Client: The target is a YbaB/EbfC DNA-binding family protein from Streptosporangiaceae.

Target sequence: MSVSTDDSDQLRSLSSWLEPEPELRGRVGAVERDPAPGTLGPVTEALQIALGSGGAVAALSGVVVAWLGSRPGDVTVKLVRGEDQIEVSAGRVRSLDAGKLVDLTAEIAKVLEDPDDR

Starting binder: SYDLTPEQMEKKREKLIREFGKESPKLAEELKKAKTPKELFDAYFKYLFGKSPSLFERFKKEFLN

In silico complex, binder last:
Amino acid sequence: MSVSTDDSDQLRSLSSWLEPEPELRGRVGAVERDPAPGTLGPVTEALQIALGSGGAVAALSGVVVAWLGSRPGDVTVKLVRGEDQIEVSAGRVRSLDAGKLVDLTAEIAKVLEDPDDR
Amino acid sequence: SYDLTPEQMEKKREKLIREFGKESPKLAEELKKAKTPKELFDAYFKYLFGKSPSLFERFKKEFLN
Repeated sequence: MSVSTDDSDQLRSLSSWLEPEPELRGRVGAVERDPAPGTLGPVTEALQIALGSGGAVAALSGVVVAWLGSRPGDVTVKLVRGEDQIEVSAGRVRSLDAGKLVDLTAEIAKVLEDPDDR
Repeated sequence: SYDLTPEQMEKKREKLIREFGKESPKLAEELKKAKTPKELFDAYFKYLFGKSPSLFERFKKEFLN
């Protein structure tokens, strides 16, 4: 599955939150595009994440929401698995109460689950 | 934020057990034991954060009242 943002510098920050998680450690790769002439080195366009278990799905969902809640600006994250996708903004996360945050994290987890588990 | 009726709490408990209890029987047990919406949500968010209790406590402080 892939994760992207409307601010590519933030993907490295998000990756640094994902890598310490035991369920995600070693499963996060950067998708980079070649630098254009006259630009600095490679740009991270997305993160590729190998989801091998329900634990990994849960860990990713939780980290993304916690990370979005900690952002000072309004970044939007897009999570894509196959034909399913969800976009979540930092502003939305910061505006939700506990019950709605439960619903959001569960919705993200559903998007990321293997269709055969549905 | 934690204000659920008993009926709403039971519906939320049942949904979470149905969706995540197969992957985590331990989470299912904690959800069944929860007596308040706070306990229910704490169990779920602790499951989401896995082995990072400090990140869970920070998340609670900033986003869960």

Consultant: Every structure and outcome here is computed, with no experimental measurement behind it.

Client: Weaker or stronger: the binder with F49N?

Consultant: Weaker, as predicted. The binder's F49, in helix 3, covers target G62 and A66, and with asparagine no reliable binding arrangement emerges. Such small residues leave an exposed helix face that probably suits a broad nonpolar ring better than a short amide.

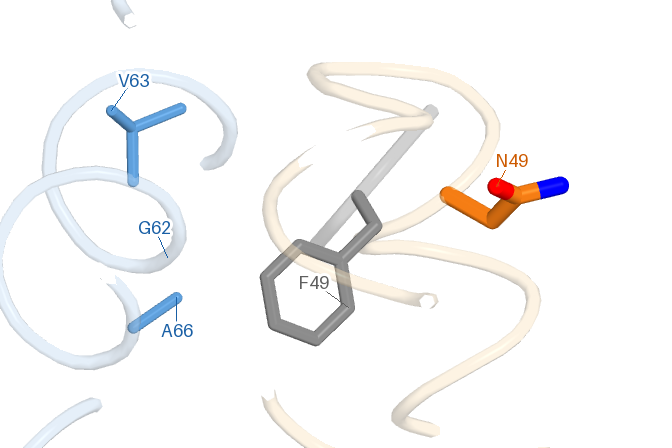
F49N, overlaid on the earlier pose near target G62, V63 and A66, with the old side chain gray, the new orange and target residues blue. In every panel, a dashed line is a polar contact in that particular model; the description keeps to bonds found in a majority of the models.

Client: Does F20L tend to improve or spoil binding?

Consultant: It tends to spoil it in the prediction. F20, in binder helix 1, rests against target A106 and A109, while the leucine variant's placement is uncertain. Being hydrophobic seems insufficient here without the ring's size or shape.

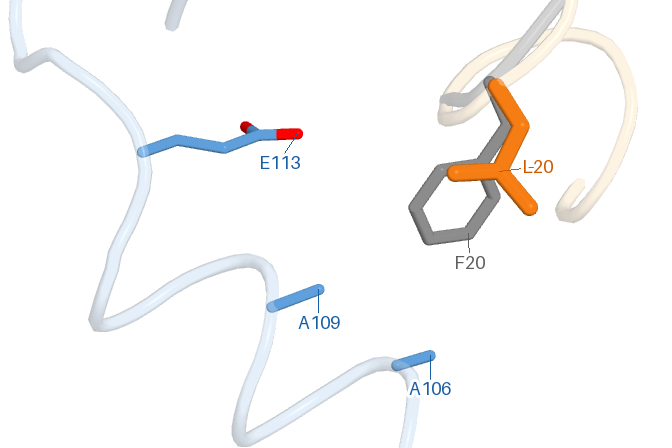
F20L, overlaid on the earlier pose near target A106, A109 and E113.

Client: Does K51L strengthen or weaken the complex?

Consultant: It weakens the modelled complex. The binder's loop residue K51 lies against target P22, and leucine leaves the docking in doubt. With target E21 and E23 flanking that proline, a polar side chain may be more suitable.

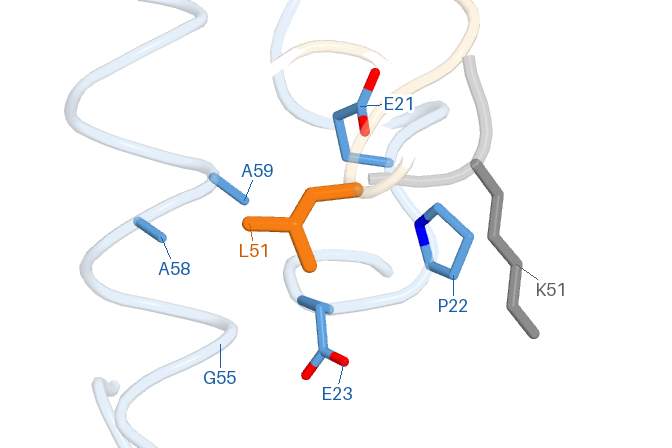
K51L, overlaid on the earlier pose near target E21, P22 and E23.

Client: Does L48I leave binding intact?

Consultant: Yes, predicted binding is essentially untouched. L48, in binder helix 3, sits against target A58, G62 and T105, whereas isoleucine only grazes A58, A59 and G62. Binder R58 picks up target W17, perhaps compensating. The baseline keeps leucine.

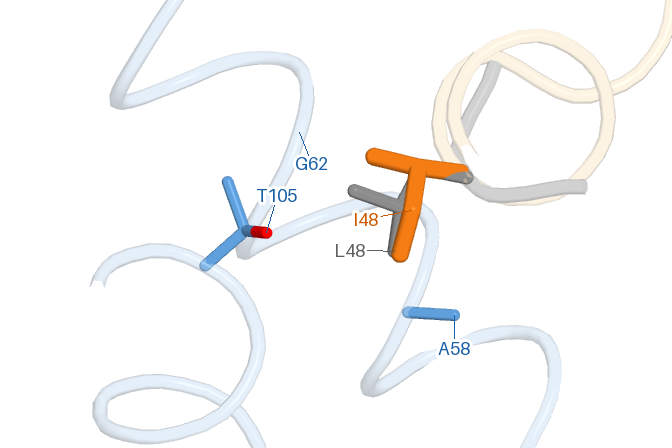
L48I beside target A58, G62 and T105.

Client: Would F49W+F63M tighten or loosen the grip?

Consultant: The prediction is that it loosens it. Binder F49 covers target G62 and A66, and F63, in helix 4, meets target G69 and L101. The variant has no dependable fit. Tryptophan could be too bulky or methionine too flexible, but their effects can't be separated.

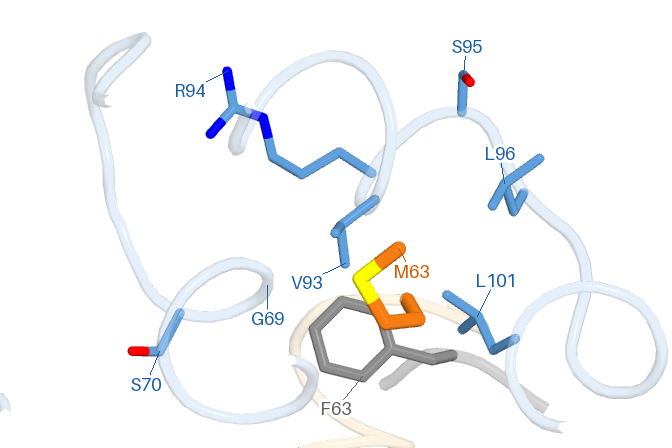
F63M near target G69, V93 and L101.

Client: Is F45V bad news for binding?

Consultant: Yes, predicted binding suffers. F45 reaches from binder helix 3 to target L101 and V102, and with valine the complex becomes uncertain. Valine is probably too short to fill that hydrophobic space.

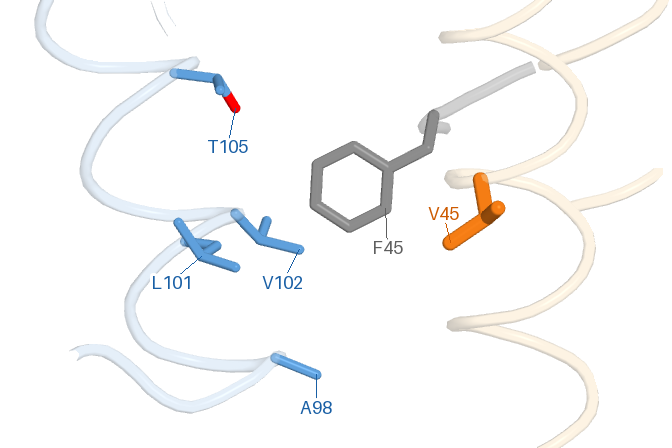
F45V, overlaid on the earlier pose near target L101 and V102.

Client: Stronger or weaker with E19Q?

Consultant: Stronger in the model. E19, in binder helix 1, only brushes target K110 and E113. Glutamine settles against target A106 and hydrogen-bonds to its backbone, plausibly because an amide can donate a hydrogen bond where a carboxylate cannot. Binder R58 also gains contact with target W17. This becomes the baseline.

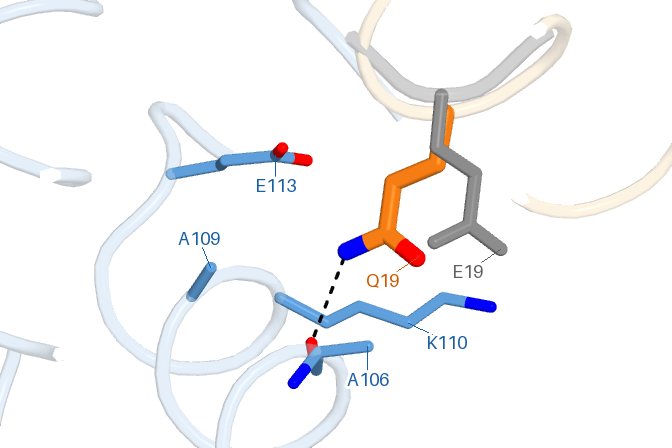
E19Q beside target A106, K110 and E113.

Client: Does Q19E+L64I improve binding or spoil it?

Consultant: It is predicted to spoil it badly, leaving no trustworthy pose. The pair removes the glutamine that bonds to target A106 and alters binder L64, a loop residue touching target A98. Undoing the earlier gain probably hurts, but isoleucine's share is unknown.

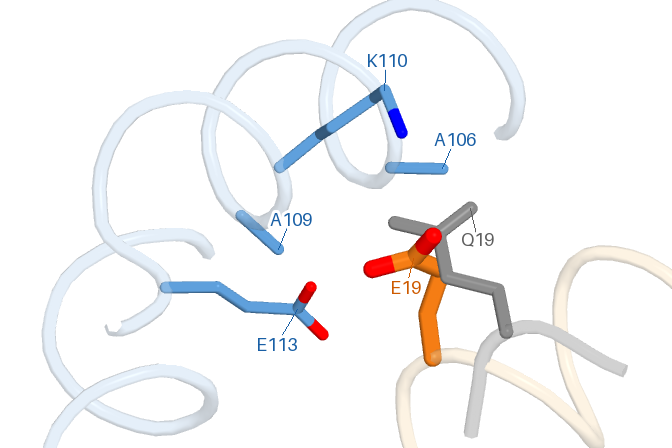
Q19E near target A106, K110 and E113.

Client: Does K12A+F20A strengthen the complex or weaken it?

Consultant: It greatly weakens the predicted complex, whose arrangement becomes unclear. In binder helix 1, K12 forms a salt bridge with target D103, and F20 covers target A106 and A109. Alanines offer neither charge nor reach, though either loss could dominate.

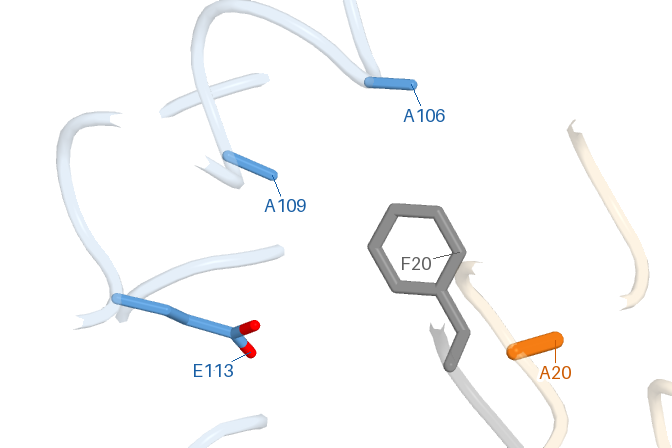
F20A near target A106, A109 and E113.

Client: Does binding survive R58K?

Consultant: Yes, it is expected to stay about the same. At this position in binder helix 4, arginine and lysine both lean on target W17, so either long, positive side chain seems to suit the ring. The baseline retains arginine.

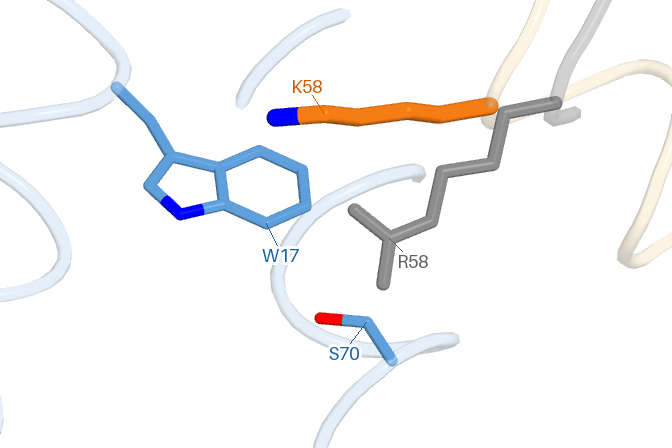
R58K beside target W17 and S70.

Client: Would E23S make the grip tighter or looser?

Consultant: Likely neither, by the prediction. E23, in binder helix 1, touches target G54 and hydrogen-bonds to its backbone, while serine scarcely reaches it. That bond appears dispensable, but with no gain, E23 stays.

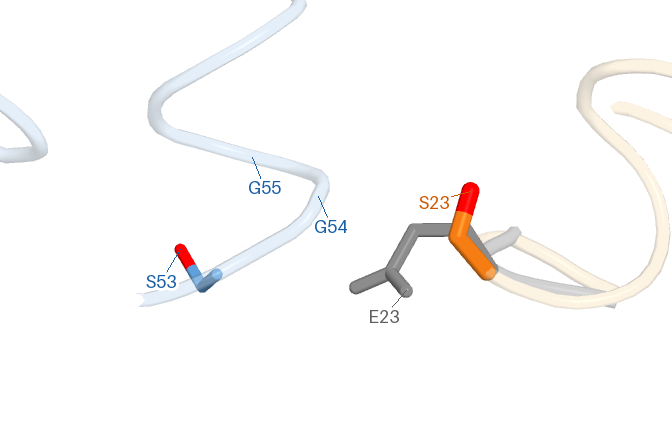
E23S beside target S53, G54 and G55.

Client: Is Q19N bad news?

Consultant: Yes, computed binding suffers severely. Binder Q19 bonds to the backbone of target A106, while asparagine yields no convincing complex. The amide is the same but one carbon shorter, suggesting that reach matters as well as chemistry.

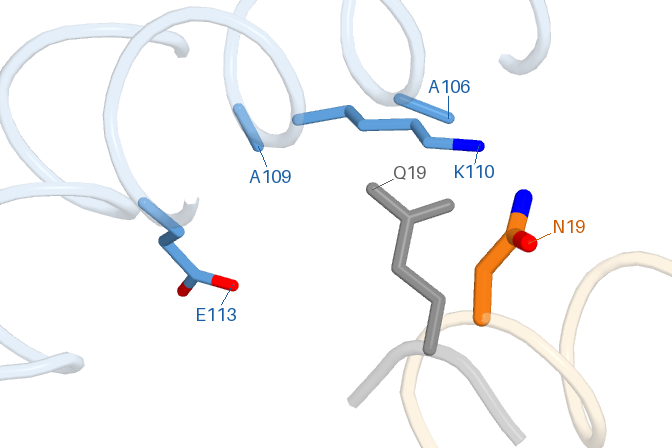
Q19N near target A106, A109 and K110.

Client: Weaker or stronger with F59I?

Consultant: Much weaker, the model says. F59, in binder helix 4, spans target A66 and L101, and with isoleucine the binder finds no clear placement. A shorter, branched side chain probably cannot bridge those two helices as the ring does.

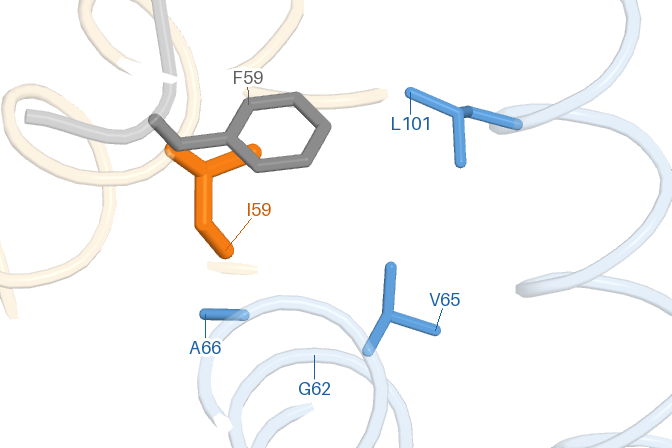
F59I near target V65, A66 and L101.

Client: Would F41K tend to help or harm binding?

Consultant: It does great harm to predicted binding. F41, in binder helix 3, lies over target A98, G99 and V102, and the lysine variant has no credible docking. Burying a charge against this nonpolar patch is probably costly.

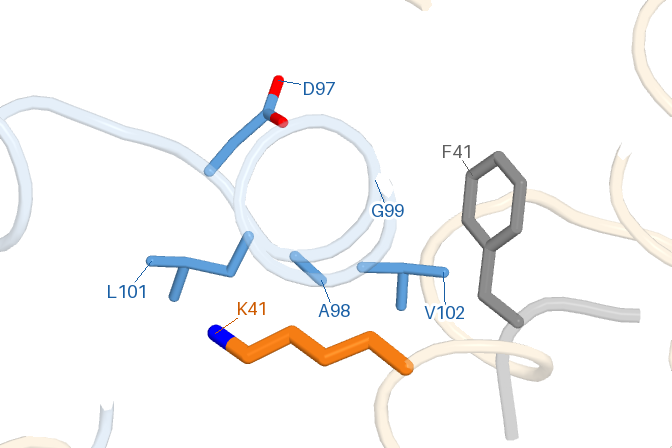
F41K near target A98, G99 and V102.

Client: Does F41I strengthen or weaken the complex?

Consultant: It strengthens the predicted complex. Isoleucine keeps target A98 and V102 but gives up G99. Binder K12 now hydrogen-bonds to that glycine's backbone and touches V102, while binder F59 loses target L101. A smaller side chain that stays nonpolar may make room for K12. The baseline now carries E19Q+F41I.

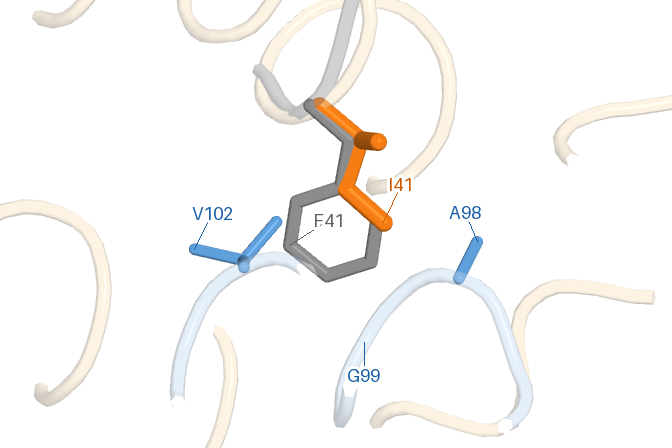
F41I beside target A98, G99 and V102.

Client: Does E23Y+L48N leave binding intact?

Consultant: No, predicted binding is heavily impaired and the pose unresolved. Binder E23 had touched target G54, and L48 had met target A58, G62 and T105. Asparagine may be too polar for that patch, or tyrosine too large for its spot, and neither edit appears alone.

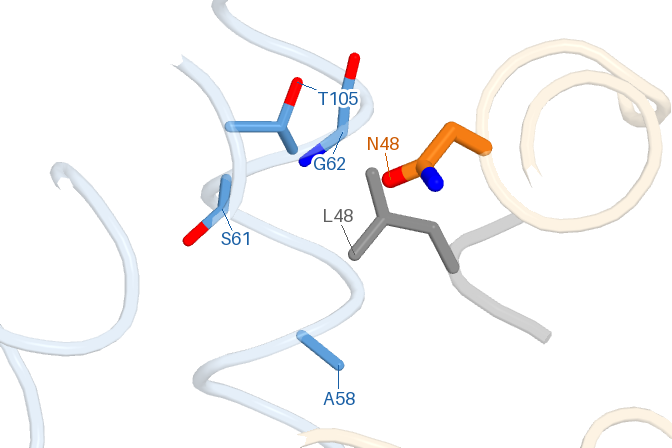
L48N near target A58, G62 and T105.

Client: Would E62Q tighten or loosen the grip?

Consultant: It should tighten it, according to the model. E62, in binder helix 4, has no lasting target contact, whereas glutamine hydrogen-bonds to the backbone of target G69. As at binder position 19, gaining a donor is a likely explanation. E62Q joins the baseline.

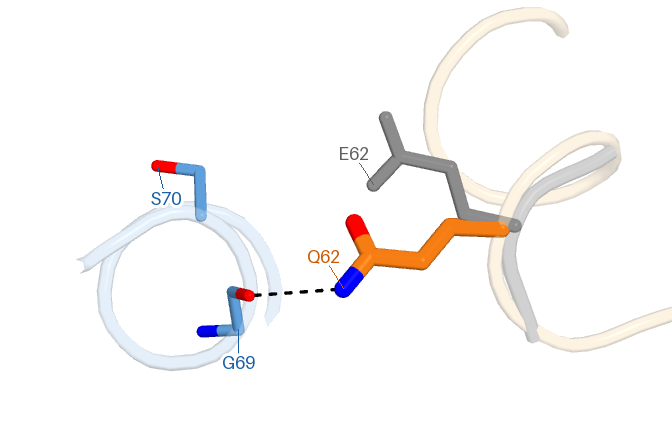
E62Q beside target G69 and S70.

Client: Is G50A+K51N bad news for binding?

Consultant: No, good news: predicted binding rises. In this binder loop, position 50 makes no consistent target contact as glycine or alanine, and N51 touches target P22 just as lysine does. Those contacts don't explain the gain. Alanine might stiffen the loop, but neither edit can be credited alone. Both are kept.

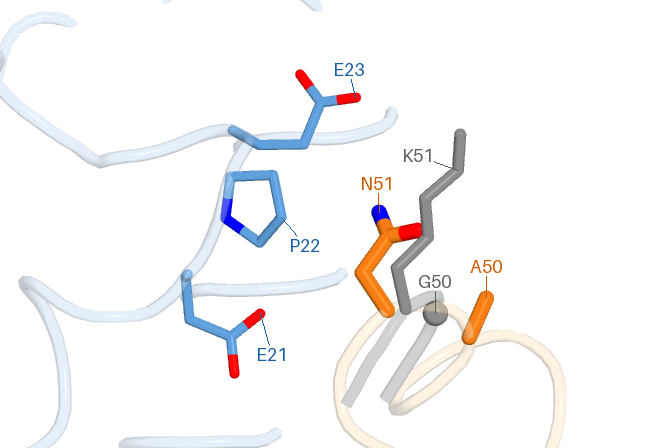
G50A+K51N beside target E21, P22 and E23.

Client: Which candidate is best overall?

Consultant: That one, combining E19Q+F41I+G50A+K51N+E62Q. Its interface is confidently modelled, and its predicted binding is far better than the starting binder's.

Final sequence: SYDLTPEQMEKKREKLIRQFGKESPKLAEELKKAKTPKELIDAYFKYLFANSPSLFERFKKQFLN

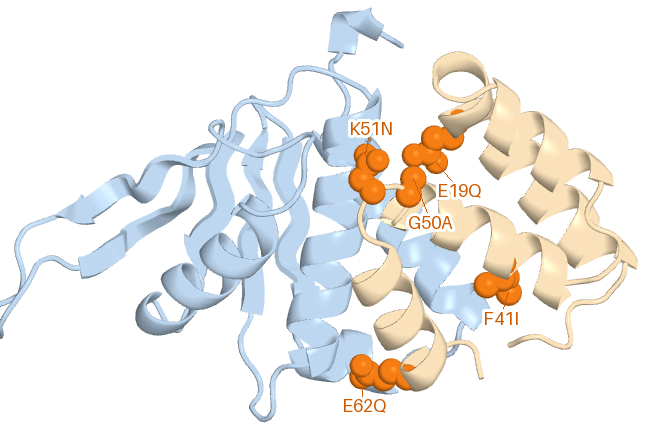
The whole final complex, with the target pale blue, the binder pale orange and side chains that differ from the start as orange spheres.

Client: What does this target want from a binder?

Consultant: The predictions favor broad nonpolar cover for helix faces rich in glycine and alanine. That means phenylalanines at binder positions 20, 45, 49 and 59, over target A106/A109, L101/V102, G62/A66 and A66 respectively. Binder position 41 prefers the smaller isoleucine against target A98 and V102, and 48 accepts leucine or isoleucine. Binder Y44 and F63 also sit in the interface, though neither is varied alone.

Around that core, the models favor glutamines at binder positions 19 and 62, bonding to the backbone of target A106 and G69. Binder K12 retains its salt bridge to target D103, position 58 takes arginine or lysine against target W17, and 23 tolerates serine. The binder loop by target P22 does best with A50 and N51 together.

The predictions argue against shrinking the rings at binder positions 20, 45, 49 and 59, placing lysine at 41 or leucine at 51, and shortening the glutamine at 19.